# Designing a two-helix minibinder against a zinc finger domain protein: what each change did

The target is the CGNR zinc finger domain-containing protein from *Dermacoccus nishinomiyaensis*. The chemical problem here is a mixed surface. Phenylalanine, tryptophan, methionine and leucine side chains offer a greasy patch that wants to be covered, but arginines and a glutamate sit close by, and some backbone groups are open to hydrogen bonding. A binder has to bury the first kind of surface without ignoring the second.

All structures and binding outcomes here were computed, not measured in a lab.

Target sequence: MRDAYTWTLVGGDLALDLCNTRSWRGDPDRNIERLCSLTEYDSWREAVAQVHGTELPAVTNKAELARIHLLRDTVLQVLDARAGDREASGDATRRLFEMWMSTLSRCTVSNSVPMRLSIDPRRSTAASDELTLHCVEVLSGNLDLVRRCGLDECSWYFRDTTRNHSRRWCMADECGNRYRVRAYARRHK

Starting binder, 66 residues: MTEKDFEEFEEYALEGAEKLFKLAQKQLKETDDPEEKERIRKSYVEALKTLGGIYQNIYQIYKKSQ

Structure prediction before any mutation:
Amino acid sequence: MRDAYTWTLVGGDLALDLCNTRSWRGDPDRNIERLCSLTEYDSWREAVAQVHGTELPAVTNKAELARIHLLRDTVLQVLDARAGDREASGDATRRLFEMWMSTLSRCTVSNSVPMRLSIDPRRSTAASDELTLHCVEVLSGNLDLVRRCGLDECSWYFRDTTRNHSRRWCMADECGNRYRVRAYARRHK
Amino acid sequence: MTEKDFEEFEEYALEGAEKLFKLAQKQLKETDDPEEKERIRKSYVEALKTLGGIYQNIYQIYKKSQ
Repeated sequence: MRDAYTWTLVGGDLALDLCNTRSWRGDPDRNIERLCSLTEYDSWREAVAQVHGTELPAVTNKAELARIHLLRDTVLQVLDARAGDREASGDATRRLFEMWMSTLSRCTVSNSVPMRLSIDPRRSTAASDELTLHCVEVLSGNLDLVRRCGLDECSWYFRDTTRNHSRRWCMADECGNRYRVRAYARRHK
Repeated sequence: MTEKDFEEFEEYALEGAEKLFKLAQKQLKETDDPEEKERIRKSYVEALKTLGGIYQNIYQIYKKSQ
């Protein structure tokens, strides 16, 4: 239901759900930026809170939303290169490190258990800083568990935690069904 | 990924490591509390592990493209 009014978060990780705010990247005619306004960001972060339990900071200006888009697109460039869909870019890796180091320069150490880098939620960069830490954590981990949806035009990513590494679709009853319907149509042309 | 692209990435990773150590030194000088010092050190241990994890994953992308 990715084209509906509500957010369907199926990535299994906050950073992957950020990546999935662009839909149908494998189909130029259907490519959609769903994170298209401050209102849509607010709707998305409410879904993030419900699914992940993470209270993301508000975004109050378009410059911060643009930083979030740049972060997401940088992460996507790395993931797509790993999947074989594009060549890795020195520019993407440079941007990733620049964003990470910039975020770290604004962090303090929290008193929480477990200890975390803490971001002042009142800063205008608070949302993009928080998201940068989540994205860097995913990109530093076991990327064998991060899989691309089996429907080529979909382009979504998810963390596959199934026992046999058997999950092929971001949503079996949507992308899996689209694949099966298309395969049937090709056989009966 | 070209070797030149990967070498540029390695320069950025080195710069990142240097910035992490400088930030840690600055924060440690700002406190005398042993528990705060331990929290700061543990947080930078985790940041260095993160840097290593990113390096490993980019290295694998580079290696696969060769």

The starting binder used two helices. On helix 1, Phe9 covered the target's Thr93 and Phe97, Tyr12 lay on Arg94, and Lys19, Leu20 and Leu23 ran along Met101 and Leu104. On helix 2, Leu51 and Ile54 covered Phe97 and Trp100, while Asn57 reached the backbone of Leu139 and Gly141.

## 1. Serine in place of Asn57

Serine in place of Asn57: predicted to be a far worse binder. The best design so far remained the starting one.

Asn57 sits on helix 2 of the binder. Its side chain hydrogen-bonded to the backbone of the target's Leu139 and Gly141 and also rested against Leu143. Ser57 kept only the Leu139 bond. Serine is polar too, but shorter, which probably explains the lost reach. Nearby, Thr50 let go of Ser140, while Ile54 picked up Val136.

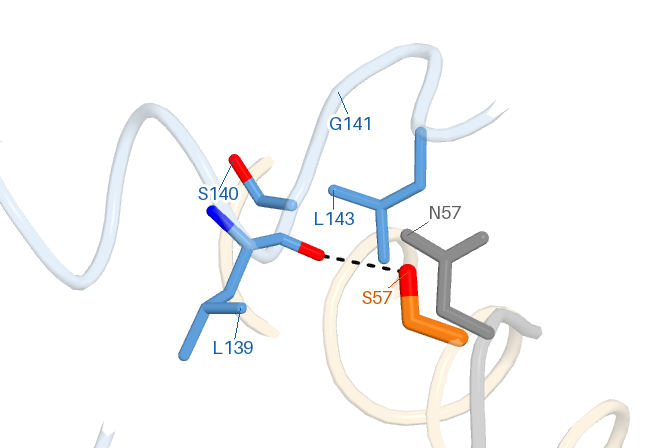
Serine in place of Asn57, with the old side chain in gray, the new one in orange and the target's Leu139, Ser140, Gly141 and Leu143 in blue. These views use one predicted model apiece and draw its polar contacts as dashes; the text goes by what most predictions agree on, which may be fewer bonds.

## 2. Glutamine in place of Ala47

Carrying glutamine in place of Ala47, the binder was predicted to bind better than the best design so far. The change was kept.

Ala47, on helix 2, had only grazed the target's Trp100. Gln47 hydrogen-bonded to Trp100 and lay against both it and Leu104. A longer side chain with a polar end can do both jobs, which is the likely source of the gain. It outweighed two losses elsewhere: Leu20 no longer touched Leu104, and Arg39 gave up its hydrogen bond to Asn111.

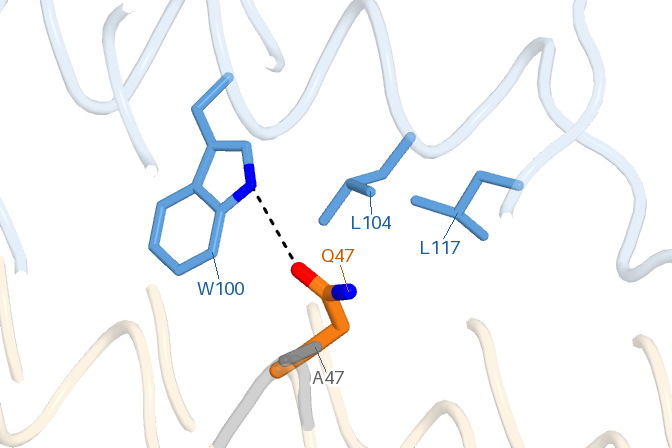
Glutamine in place of Ala47, shown with the target's Trp100, Leu104 and Leu117.

## 3. Aspartate in place of Gly16, alanine in place of Leu23, isoleucine in place of Leu51

With aspartate in place of Gly16, alanine in place of Leu23 and isoleucine in place of Leu51, predicted affinity fell sharply relative to the best design so far. None of the three was kept.

Before the changes, Gly16 on helix 1 lay at the edge of the target's Met101, Leu23 on the same helix covered Leu104, and Leu51 on helix 2 covered Phe97 and Trp100. Afterwards the model gave no placement trustworthy enough to read new contacts from. One plausible factor is the trimming of greasy surface at position 23, but the three changes came together and none can be blamed alone.

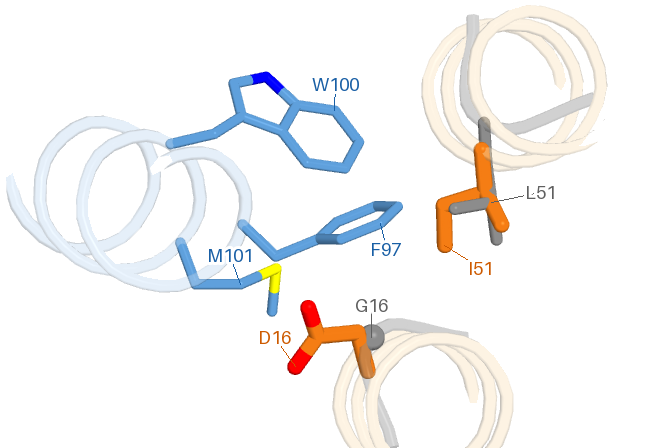
Isoleucine in place of Leu51 and aspartate in place of Gly16, shown with the target's Phe97, Trp100 and Met101.

## 4. Leucine in place of Tyr12

The design with leucine in place of Tyr12 was predicted to be a comparable hit to the best design so far, so the best design kept its tyrosine.

Position 12 is on helix 1, facing the target's Arg94. Tyrosine rested on that arginine, and so did leucine. Neither carries a charge to pair with it, which may be why swapping one for the other made so little difference.

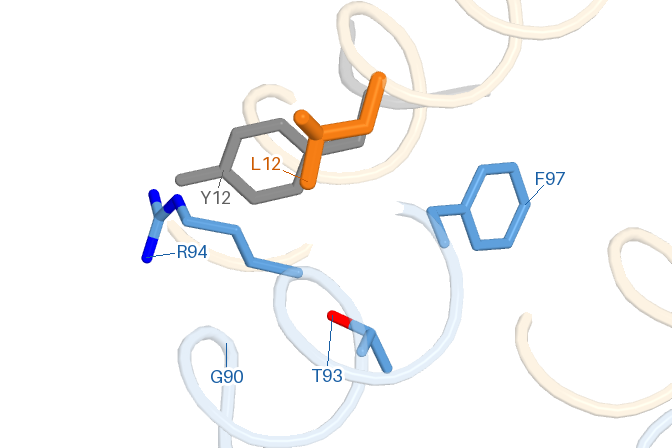
Leucine in place of Tyr12, shown with the target's Gly90, Thr93, Arg94 and Phe97.

## 5. Glutamine in place of Gly16, tryptophan in place of Leu23, glutamate in place of Leu51

With glutamine in place of Gly16, tryptophan in place of Leu23 and glutamate in place of Leu51, the binder was expected to bind the target far worse. The best design so far did not change.

These are the positions from design 3, with different chemistry. Leu51 had been covering Phe97 and Trp100, and a glutamate there would put a negative charge against two aromatic rings, a likely penalty. Position 23 went from leucine to the much bulkier tryptophan, opposite Leu104, and Gly16 gained a long polar side chain near Met101. Again there was no reliable pose, so the share of each change is unknown.

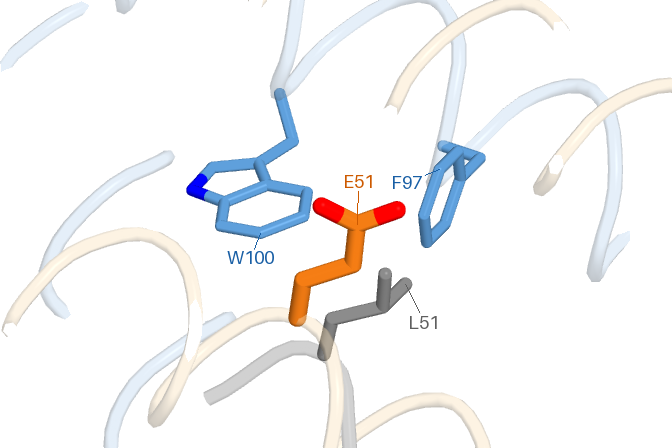
Glutamate in place of Leu51, shown with the target's Phe97 and Trp100.

## 6. Aspartate in place of Gly16, glutamine in place of Leu23, valine in place of Leu51

Aspartate in place of Gly16, glutamine in place of Leu23 and valine in place of Leu51: predicted to be a far worse binder. All three were dropped.

Valine is still greasy but smaller than the leucine that covered Phe97 and Trp100, and glutamine put a polar group where Leu23 had met Leu104. Less greasy cover along this stretch may have contributed. The model could not place the new side chains with confidence, and the changes were not tested apart.

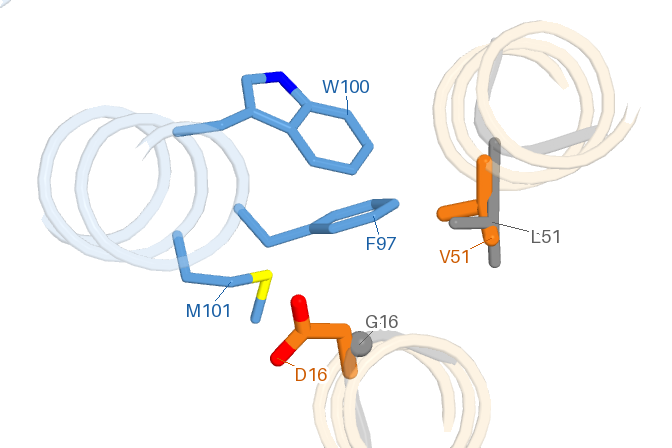
Valine in place of Leu51 and aspartate in place of Gly16, shown with the target's Phe97, Trp100 and Met101.

## 7. Tyrosine in place of Lys42

Carrying tyrosine in place of Lys42, the binder was predicted to bind worse than the best design so far, which kept its lysine.

Lys42, on helix 2, lay against the target's Met115, and Tyr42 did the same. The only recorded loss was on the other helix, where Leu20 came away from Met101. That fits a weaker interface, but the contacts don't show why a change at position 42 would cause it.

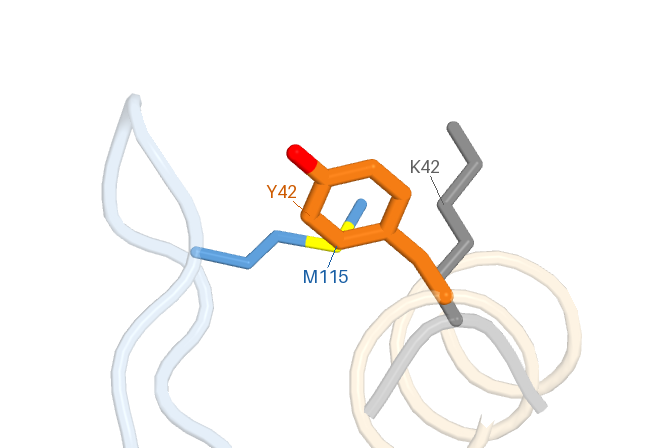
Tyrosine in place of Lys42, shown with the target's Met115.

## 8. Threonine in place of Ala13

With threonine in place of Ala13, predicted affinity matched that of the best design so far. The alanine stayed.

Ala13 is on helix 1, at the margin of the target's Phe97. Threonine is slightly larger and has a hydroxyl, yet it made only the same glancing contact. Tyr12 next door did gain a contact with Phe97. The direct contact at position 13 hardly changed, which is consistent with the flat result.

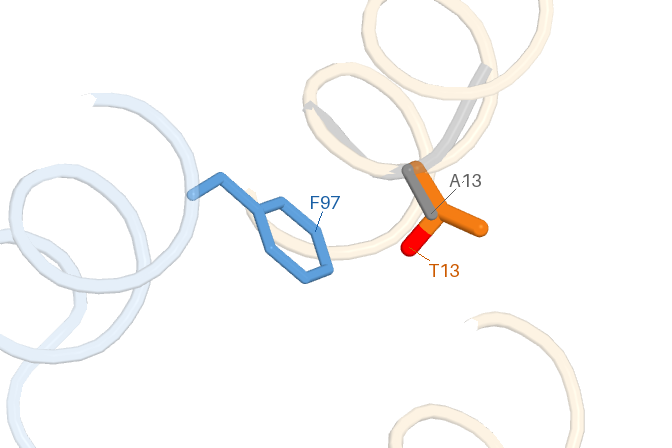
Threonine in place of Ala13, shown with the target's Phe97.

## 9. Phenylalanine in place of Ile40

The design with phenylalanine in place of Ile40 was predicted to be a weaker hit than the best design so far, and it was set aside.

On paper it looked like an improvement. Ile40, on helix 2, had been making only slight contact with the target's Val109, while the larger Phe40 covered it properly, and Arg39 recovered its hydrogen bond to Asn111. The contacts don't explain the poorer result. They are a reminder that more contact isn't always a better prediction.

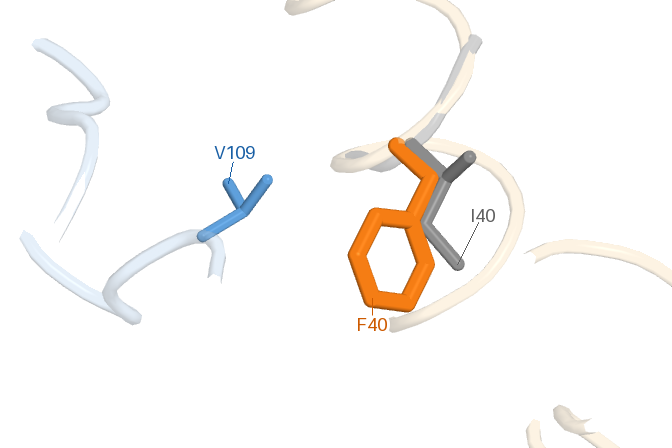
Phenylalanine in place of Ile40, shown with the target's Val109.

## 10. Methionine in place of Leu20

With methionine in place of Leu20, the binder was expected to bind the target equally well. The best design so far kept its leucine.

Leu20, on helix 1, rested on the target's Met101. The longer Met20 touched Trp100, Met101 and Leu104, while Tyr12 gained Phe97 and Ile54 gained Leu139. None of that raised the prediction. One possible reason is that a long, flexible side chain pays for its extra contacts by being held still.

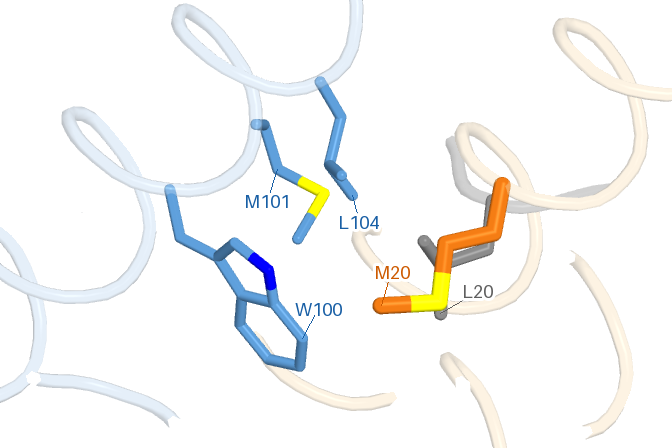
Methionine in place of Leu20, shown with the target's Trp100, Met101 and Leu104.

## 11. Tyrosine in place of Leu51

Tyrosine in place of Leu51: predicted to be a worse binder. Leucine stayed.

This was position 51 changed by itself. Tyr51 still covered the target's Phe97 and Trp100, just as Leu51 had, so the contact list looks unchanged. Tyrosine is bulkier and carries a hydroxyl, and either may suit this greasy spot less well than leucine.

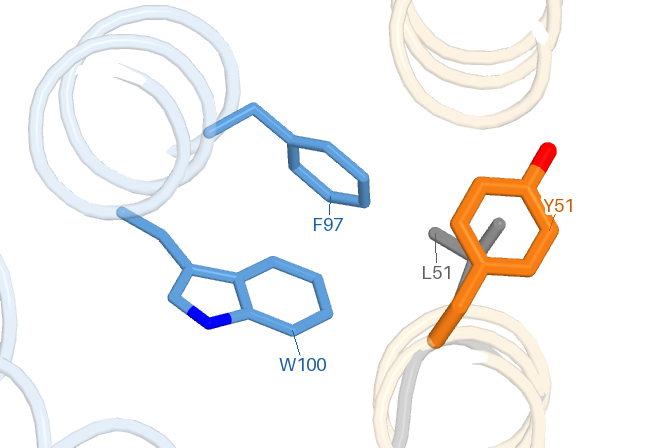
Tyrosine in place of Leu51, shown with the target's Phe97 and Trp100.

## 12. Aspartate in place of Tyr12, lysine in place of Thr50

Carrying aspartate in place of Tyr12 and lysine in place of Thr50, the binder was predicted to bind better than the best design so far. Both changes were kept.

On helix 1, Tyr12 had only rested on the target's Arg94. Asp12 formed a salt bridge with it and also touched Phe97. On helix 2, Thr50 had met Trp100 and Ser140. Lys50 held those, added Val136 and formed a salt bridge with Glu137. Each new charge faced its opposite, the likely reason for the gain, though the pair was never split to show which mattered more. Ile54 also gained Leu139.

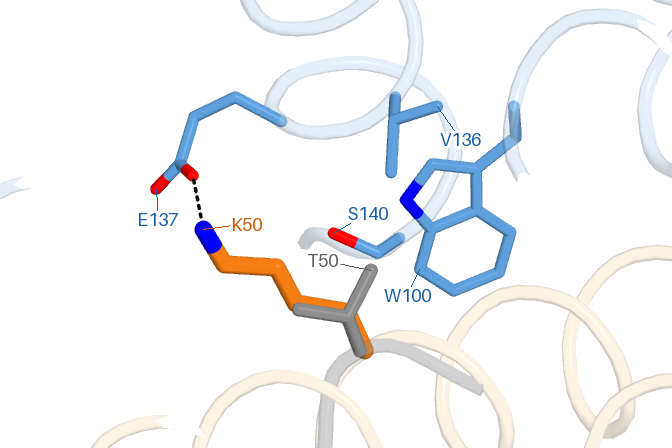
Lysine in place of Thr50, shown with the target's Trp100, Val136, Glu137 and Ser140.

## 13. Serine in place of Gly16, isoleucine in place of Leu20, isoleucine in place of Leu23

With serine in place of Gly16, isoleucine in place of Leu20 and isoleucine in place of Leu23, predicted affinity increased relative to the best design so far. All three were carried forward.

All three positions are on helix 1. Gly16 had scarcely met the target's Met101, while Ser16 rested against it. Ile20 kept the contact with Met101, and Ile23 kept those with Leu104 and Ser105. Gln27 also hydrogen-bonded to the backbone of Cys107. Small added contacts with the greasy cover intact may account for the gain, but the credit can't be divided among the three.

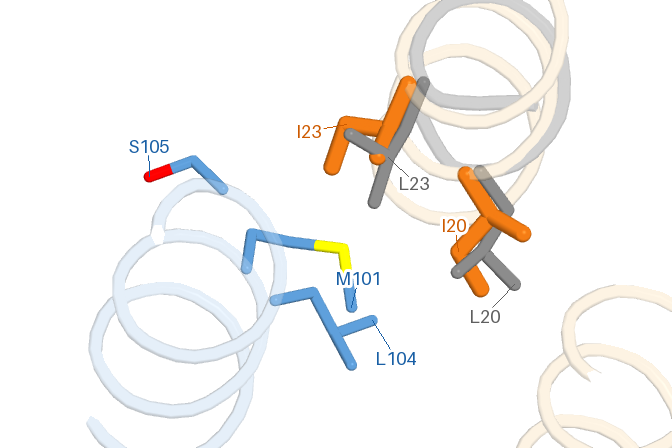
Isoleucine in place of Leu23 and of Leu20, shown with the target's Met101, Leu104 and Ser105.

## 14. Phenylalanine in place of Asp12, alanine in place of Gln47

The design with phenylalanine in place of Asp12 and alanine in place of Gln47 was predicted to be a weaker hit than the best design so far. Neither change was kept.

Phe12 still rested on the target's Arg94, but the salt bridge was gone, as was the one between the binder's Glu8 and Arg94. Ala47 lost the hydrogen bond to Trp100 and only skimmed Trp100 and Leu104. Ile54 gained Leu96. The lost polar and charged partners probably outweighed that, though the two changes were made together.

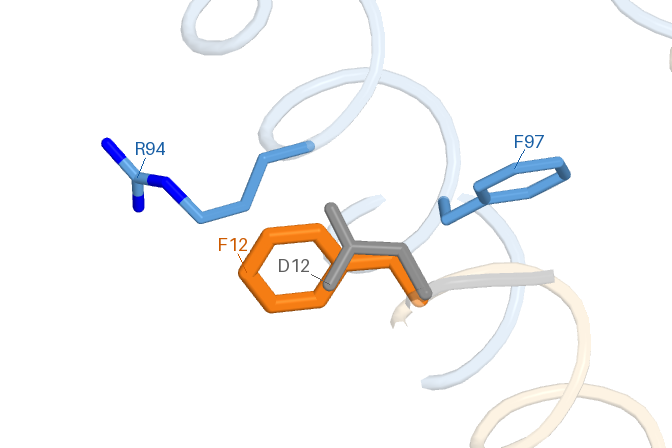
Phenylalanine in place of Asp12, shown with the target's Arg94 and Phe97.

## 15. Alanine in place of Lys19, valine in place of Ile20

With alanine in place of Lys19 and valine in place of Ile20, the binder was expected to bind the target equally well. The best design so far was left as it was.

Both positions are on helix 1, and both had rested on the target's Met101. The smaller Ala19 and Val20 still did, which may be why little changed. Ser43, on helix 2, lost its contact with Met115 at no visible cost.

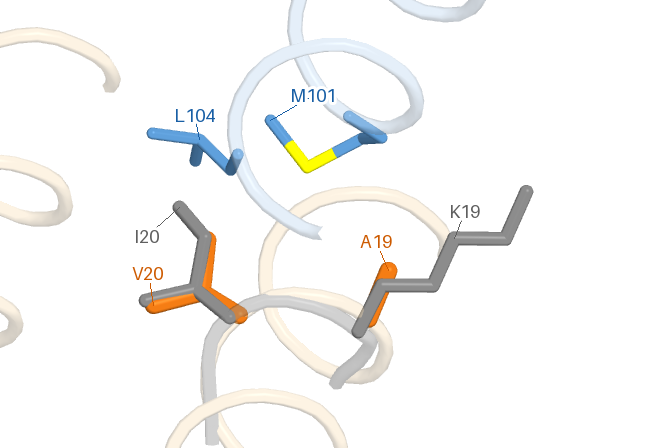
Valine in place of Ile20 and alanine in place of Lys19, shown with the target's Met101 and Leu104.

## The overall best

The overall best was design 13. It carried Asp12, Ser16, Ile20, Ile23, Gln47 and Lys50, and was predicted to bind far better than the starting binder.

Final binder: MTEKDFEEFEEDALESAEKIFKIAQKQLKETDDPEEKERIRKSYVEQLKKLGGIYQNIYQIYKKSQ

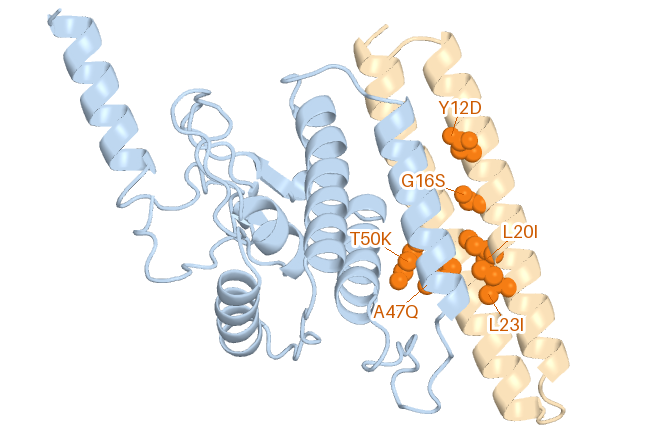
The whole final complex, with the target in pale blue, the binder in pale orange and the side chains that differ from the start as orange spheres.

## What this target wants from a binder

The predictions favor a greasy core with matched polar and charged contacts around it. At position 51, facing Phe97 and Trp100, keep leucine: tyrosine alone was predicted worse, and isoleucine, valine and glutamate appeared only in combinations that did far worse. At position 23, facing Leu104, leucine and isoleucine both sat in good designs, while alanine, glutamine and tryptophan appeared only in poor ones, always alongside other changes. Position 20, on Met101, seems tolerant of greasy side chains of different shapes.

Around that core, match the target's charges. An acid at position 12 suits Arg94 and a lysine at position 50 suits Glu137, though these were introduced together. Use glutamine at position 47 for Trp100, and keep asparagine at position 57, where even serine was predicted to cost a great deal. At position 16, serine was in a winning combination, while aspartate and glutamine were only in losing ones.

Avoid adding bulk for its own sake. Phenylalanine at position 40 and tyrosine at position 42 kept or improved their direct contacts and were still predicted to bind worse.